The starting design was a nanobody modelled against the helical surface of a histidine kinase from Desulfobulbaceae, possibly a single domain of that protein. Every structure and outcome described here came from computational prediction, and none was measured at the bench.

Target sequence: MKDLQWNREFALEQAGEDEELLAELLELLISASGADLARIKQGYQEQDAGKMADAAHSIKGAAASLGIEEFRQTASALEQAGRSGDLAGAFALLPALEDIISQLADLK

Starting nanobody: EVQLVESGGGLVQAGESLRLSCAASGSLFNVLAMGWYRQPPGKQREGVAAISPRGRTLYAESVKGRFAISKANAKNTVYLQMNSLRPEDTAVYYCKVALTGASYWGQGTQVTVSS

A model of the two together, with the target as the first chain:
Amino acid sequence: MKDLQWNREFALEQAGEDEELLAELLELLISASGADLARIKQGYQEQDAGKMADAAHSIKGAAASLGIEEFRQTASALEQAGRSGDLAGAFALLPALEDIISQLADLK
Amino acid sequence: EVQLVESGGGLVQAGESLRLSCAASGSLFNVLAMGWYRQPPGKQREGVAAISPRGRTLYAESVKGRFAISKANAKNTVYLQMNSLRPEDTAVYYCKVALTGASYWGQGTQVTVSS
Repeated sequence: MKDLQWNREFALEQAGEDEELLAELLELLISASGADLARIKQGYQEQDAGKMADAAHSIKGAAASLGIEEFRQTASALEQAGRSGDLAGAFALLPALEDIISQLADLK
Repeated sequence: EVQLVESGGGLVQAGESLRLSCAASGSLFNVLAMGWYRQPPGKQREGVAAISPRGRTLYAESVKGRFAISKANAKNTVYLQMNSLRPEDTAVYYCKVALTGASYWGQGTQVTVSS
């Protein structure tokens, strides 16, 4: 299984070279992404593609700011599916998003 | 460009099994997800199963425990093992591949389950 890649140098630069701040931002990403994933799952159950897109958009922005490109790309694809009303397409991306979120704690 | 070819559909009796295959060809860069969908007669297309690049799976509640999605990365192929088939599983089954910036559908394969 391929490990999640992290552009840590980019993320540290965004944190002003502050290692403690970077660690805090990563912990915030983990918790916020978990909440957003729950919101996406709820949106799918409710057949609310817009709710899925909004939560995916939040993940996309946070992933971009912390240099986790696979996370950003997956969230972006889910957002696009949600914006187009494509619930089936969004369904296909849920396990990929969940898989990435489960690996965030392994980043340092 | 990516092309998807489904195979393995057919007519079976309730309780029997089928295995669907979806062979992908073309420019398969940055695959984000692969999945199986179905369109029952007179209904909208619905998600059945999906698999992540790292192998995490998701199933619709109606098929959980009966269907299993898997993939063979070296062959760019995704499979759907369908066990304990029921008449309500009758549908055209489609595979889909999501890439960065694009997604592609297969042509569909008919599965008919008689009681």

Residues are numbered sequentially along each chain, not by an antibody scheme. In the nanobody's CDR1, Leu32 and Ala33 lay against target Leu93, with Ala33 also meeting Ala92. Framework Tyr37 hydrogen-bonded to the backbone of target Ala88. In CDR2, Ala50 and Leu58 covered a nonpolar patch around target Phe91 and Pro95, while Ser52, Arg54 and Arg56 gathered around target Asp99. Lys96 of CDR3 formed a salt bridge with target Asp86. Each variant was made from, and compared with, the best design so far, called the parent sequence.

## Variant 1: L58R

Predicted affinity for the L58R variant stayed about the same. Like leucine, arginine lay against target Phe91, Leu94 and Pro95. It added a salt bridge to target Glu98 but brought its positive charge near target Lys41, and a few neighboring contacts were lost. These effects may have cancelled, and the change was not kept.

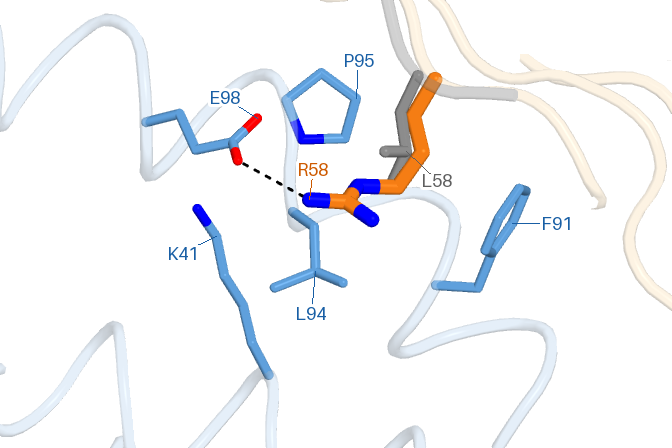
L58R beside target Lys41, Phe91, Leu94, Pro95 and Glu98, with the old side chain gray, the new one orange and target residues blue. These views use one predicted model apiece and draw its polar contacts as dashes; the description keeps to bonds found in a majority of the models.

## Variant 2: L32I

The binder with L32I was predicted to roughly match the parent sequence. Isoleucine kept the contact with target Leu93 and added Thr74, while the binder's Ala33 and Ala50 lost touch with target Ala92 and Phe91, respectively. The site seemed to accept either isomer, and leucine stayed.

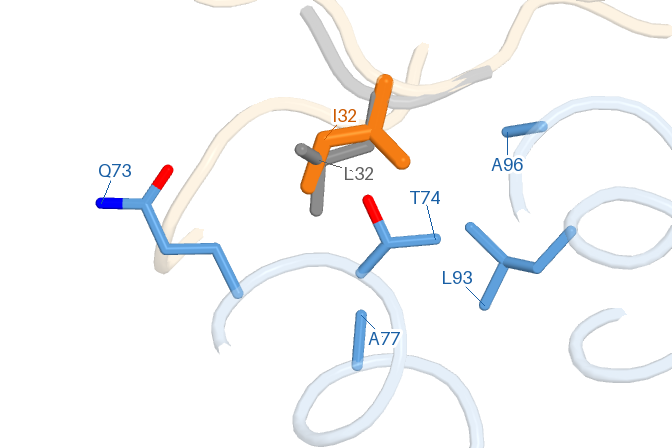
L32I near target Gln73, Thr74, Ala77 and Leu93.

## Variant 3: R54K and T57S

Together, R54K and T57S were predicted to be detrimental to binding. Arg54 had touched target Met1 and Asp99, hydrogen-bonded to the Lys2 backbone and formed a salt bridge with Glu70. Lysine retained only the Met1 contact, while position 57 grazed target Pro95 as before. Losing arginine's longer reach and forked hydrogen-bonding group was the likelier cause, although the changes were not separated. Neither was kept.

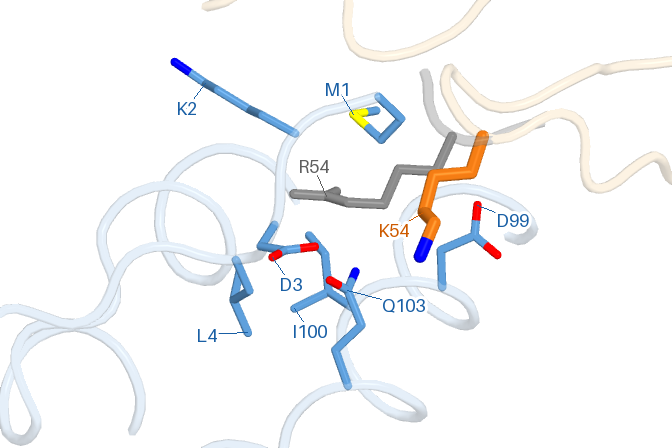
R54K near target Met1, Lys2 and Asp99.

## Variant 4: R54L

For R54L, the computed result was a decrease in binding. Leucine still touched target Met1 and Asp99, but a hydrocarbon side chain could replace neither the Glu70 salt bridge nor the hydrogen bond to Lys2. This suggested that arginine's polar interactions mattered, and Arg54 stayed.

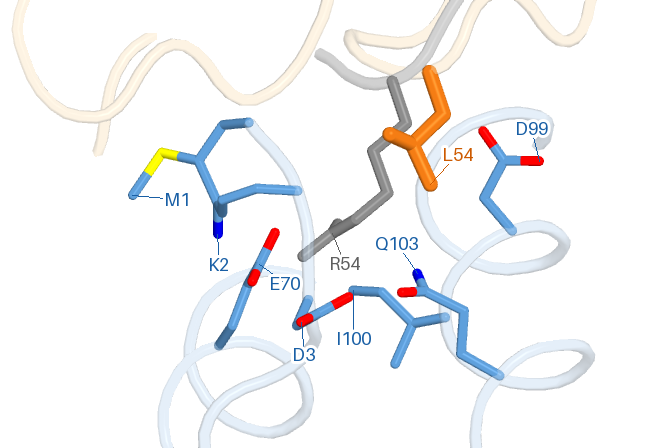
R54L near target Met1, Lys2, Glu70 and Asp99.

## Variant 5: T100A and A102G

The variant with T100A and A102G was judged a better binder in the prediction. Thr100 had only brushed target Gln73, whereas alanine settled against it. Binder position 102 made no steady contact before or after, and Arg56 lost its hydrogen bond to target Ser102. Smaller residues may have let CDR3 fit more closely, but neither change could be credited alone. Both entered the parent sequence.

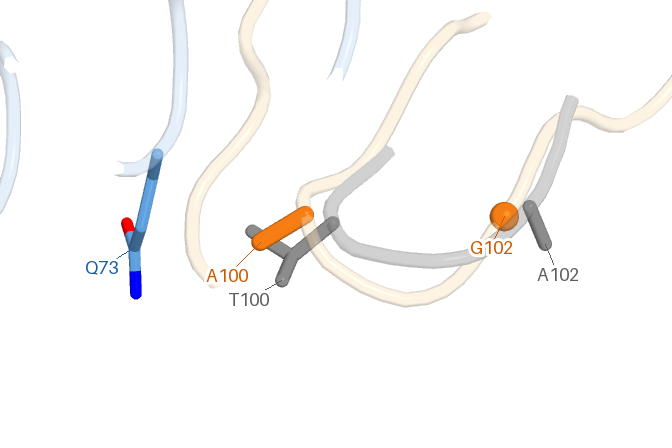
T100A and A102G, shown with target Gln73.

## Variant 6: A33F and K96H

Predicted affinity fell sharply with A33F and K96H. In the parent sequence, Ala33 touched target Leu93 and Lys96 paired with target Asp86; the variant could not be placed reliably on the target. Phenylalanine may have been too bulky, and the shorter, mostly neutral histidine would be a poor salt-bridge partner. Both changes were discarded.

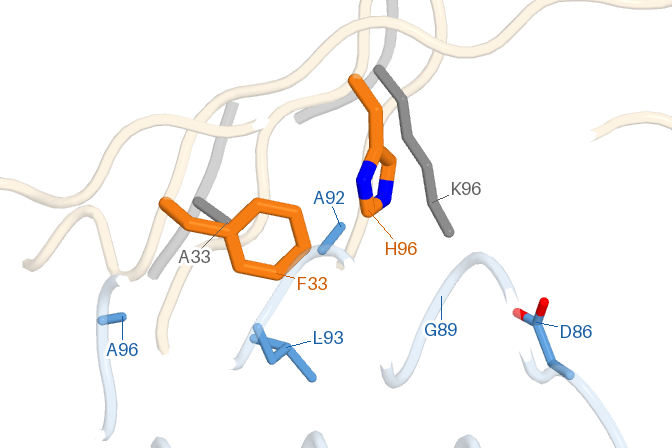
A33F and K96H near target Asp86, Ala92 and Leu93.

## Variant 7: L32I and A33L

The binder with L32I and A33L was predicted to fall far short of the parent sequence. Both original residues had touched target Leu93, and Leu32 also Gln73, but the variant had no dependable binding mode. Because L32I alone had been tolerated in the starting design, crowding by leucine at position 33 was the stronger suspect. The pair was dropped.

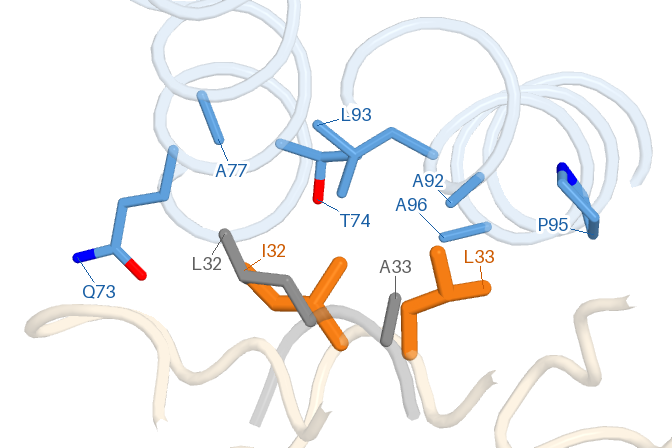
L32I and A33L near target Gln73, Ala92 and Leu93.

## Variant 8: L58R

Applied to the current parent sequence, L58R was predicted to be about neutral. Leucine here touched target Phe91 and Pro95; arginine also reached Leu94 but formed no salt bridge. Its long aliphatic stem apparently stood in for leucine without improving on it, and the change was not kept.

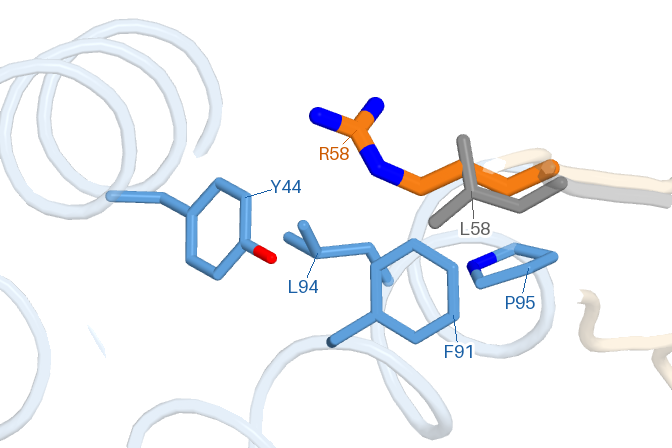
L58R beside target Phe91, Leu94 and Pro95.

## Variant 9: S52D and R56K

For S52D with R56K, the computed result was a large decrease in binding. Ser52 had hydrogen-bonded to target Asp99, and Arg56 had formed a salt bridge with it. The variant's position on the target became uncertain. An aspartate at 52 would probably repel Asp99, and lysine might not reproduce arginine's geometry. Both changes were rejected.

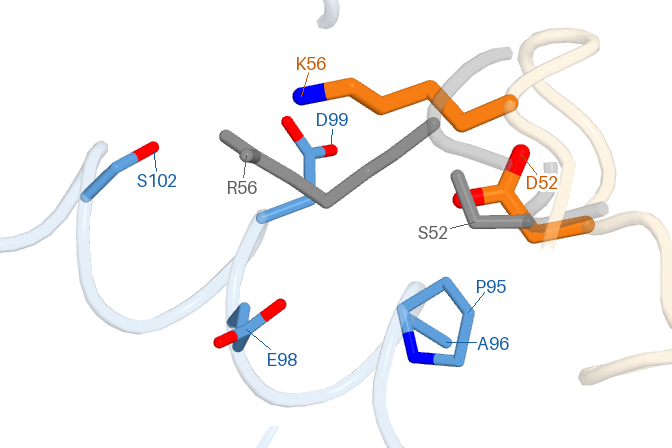
S52D and R56K near target Pro95, Glu98 and Asp99.

## Variant 10: L58I

The L58I variant was judged better in predicted binding. Isoleucine kept target Phe91 and Pro95 and added Leu94, while the binder's Arg54 regained contact with target Met1. Arginine had also reached Leu94 without benefit, so that contact alone did not explain the gain; isoleucine's branched shape may have fitted the patch better. L58I joined the parent sequence.

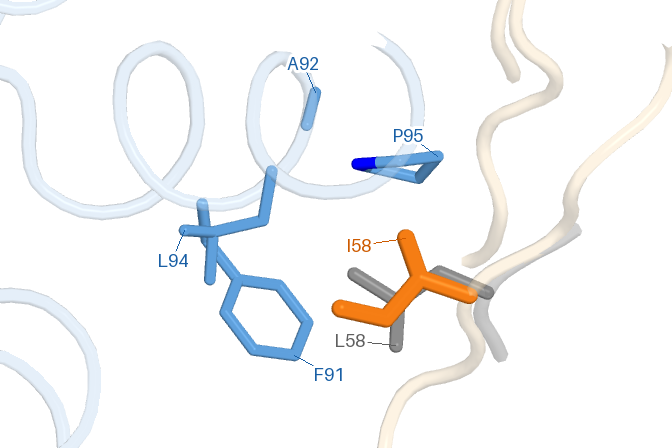
L58I beside target Phe91, Leu94 and Pro95.

## Variant 11: L32M and T57Y

Predicted affinity dropped steeply with L32M and T57Y. Methionine kept leucine's contacts with target Thr74 and Leu93 and added Gln73 and Ala77, while the binder's Ala100 lost Gln73. Tyrosine, like threonine, only skimmed target Pro95. Methionine may have displaced Ala100, but the contacts did not account for so large a loss. Neither change was kept.

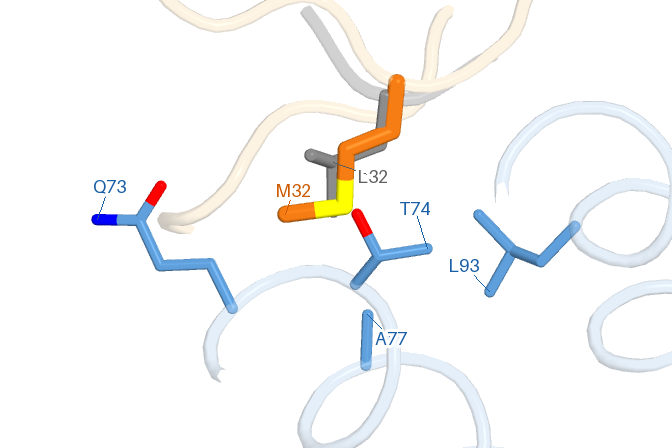
L32M near target Gln73, Thr74, Ala77 and Leu93.

## Variant 12: S52D and I58S

The binder with S52D and I58S was predicted to perform far worse than the parent sequence. No convincing complex emerged. Aspartate again replaced a hydrogen-bond partner of target Asp99 with a like charge, and serine was probably too small and polar to cover target Phe91, Leu94 and Pro95 as isoleucine had. Either could have been responsible, and both were discarded.

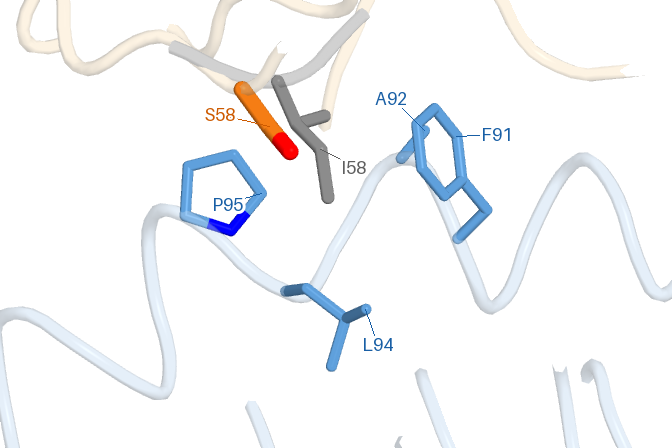
I58S beside target Phe91, Leu94 and Pro95.

## Variant 13: R56V

On its own, R56V was predicted to be severely detrimental. Arg56 had stretched along target Pro95 and Glu98 and formed a salt bridge with Asp99; with valine, the binder could not be confidently positioned. This acidic site appeared to need length, positive charge or both, and arginine stayed.

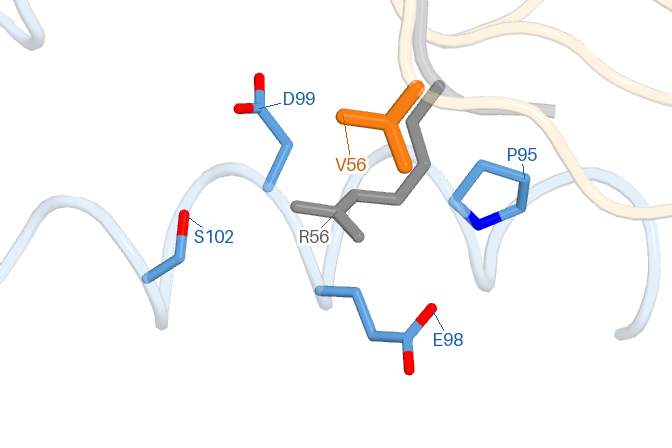
R56V near target Pro95, Glu98 and Asp99.

## Variant 14: T57I

For T57I, the computed result was a decrease in binding. Both residues made only glancing contact with target Pro95, so the contacts offered no explanation. Threonine may have supported the shape of CDR2, and it was retained.

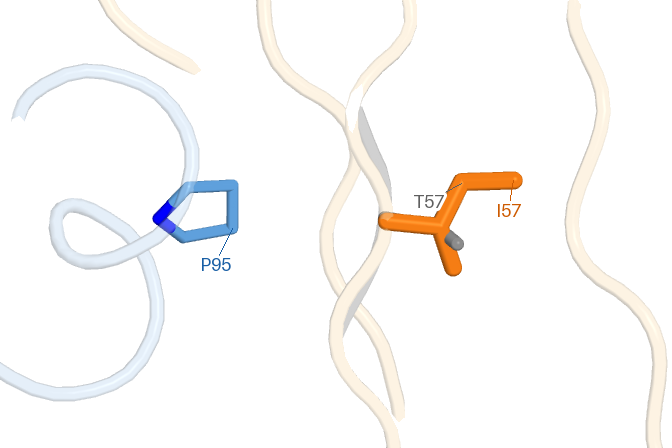
T57I near target Pro95.

## Variant 15: I58R and A98F

The variant with I58R and A98F was judged to bind better in the model. Arginine preserved the contacts with target Phe91, Leu94 and Pro95 and added a salt bridge to target Glu98. The binder's Ala98 had scarcely reached target Leu93, whereas phenylalanine covered Gly89, Ala92 and Leu93. Nearby, binder Leu32 shifted from Leu93 to Gln73, and Ala33 gained Ala92 and Leu93. The earlier neutral results for arginine at 58 hinted that the aromatic ring mattered, but A98F was never tested alone. Both changes were carried forward.

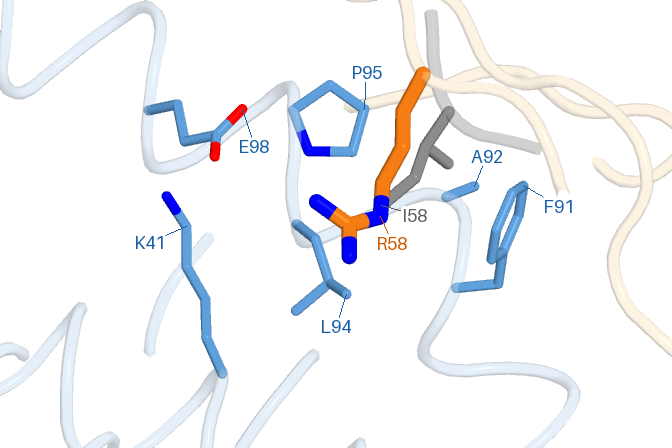
I58R beside target Phe91, Leu94, Pro95 and Glu98.

## Variant 16: A33L and K96Y

Predicted affinity fell greatly with A33L and K96Y. Ala33 had sat against target Ala92 and Leu93, and Lys96 had paired with target Asp86; the variant yielded no trustworthy arrangement. Leucine probably crowded the helix, and tyrosine lacked the charge for a salt bridge. Neither was kept.

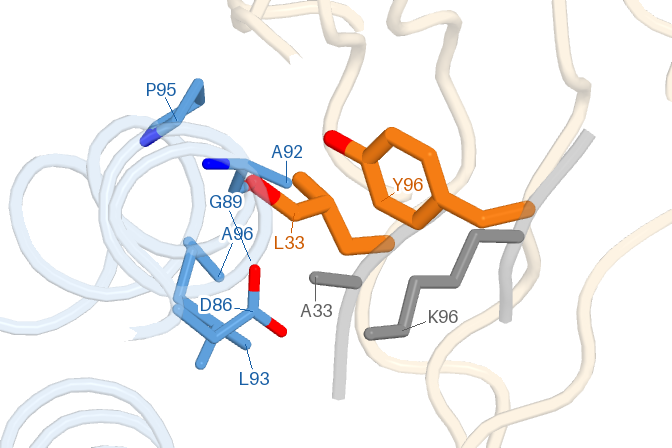
A33L and K96Y near target Asp86, Ala92 and Leu93.

## The resulting design

Variant 15 was the best overall, differing from the start by L58R, A98F, T100A and A102G. Its interface was modelled with confidence, and it was predicted to bind far better than the starting design.

Final nanobody: EVQLVESGGGLVQAGESLRLSCAASGSLFNVLAMGWYRQPPGKQREGVAAISPRGRTRYAESVKGRFAISKANAKNTVYLQMNSLRPEDTAVYYCKVFLAGGSYWGQGTQVTVSS

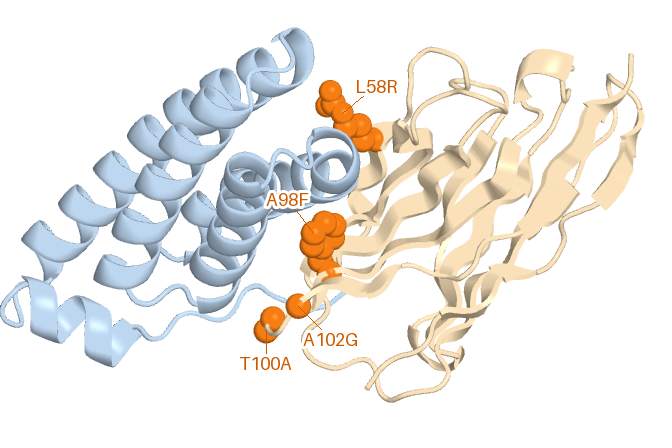
The whole final complex, with the target pale blue, the binder pale orange and the side chains that differ from the start as orange spheres.

## What the target wanted from a binder

The predictions favored nonpolar cover over the target helix from Gly89 to Pro95, supplied by binder Ala33, Tyr37, Ala50, Phe98 and a substantial side chain at 58, either isoleucine or, alongside Phe98, arginine. Leucine or isoleucine served at binder position 32, and the small pair Ala100 and Gly102 was preferred in CDR3.

Around this patch, the predictions favored positive charges and hydrogen-bond donors facing the target's acids: Arg54 toward Glu70 and Asp99, Ser52 and Arg56 toward Asp99, and Lys96 toward Asp86. The clearest things to avoid were replacing either of these arginines with a nonpolar residue and putting isoleucine in place of Thr57. The predictions also disfavored bulk at 33, aspartate at 52, lysine at 54 or 56, serine at 58, loss of Lys96, and Met32 with Tyr57, although each of these was seen only in paired changes.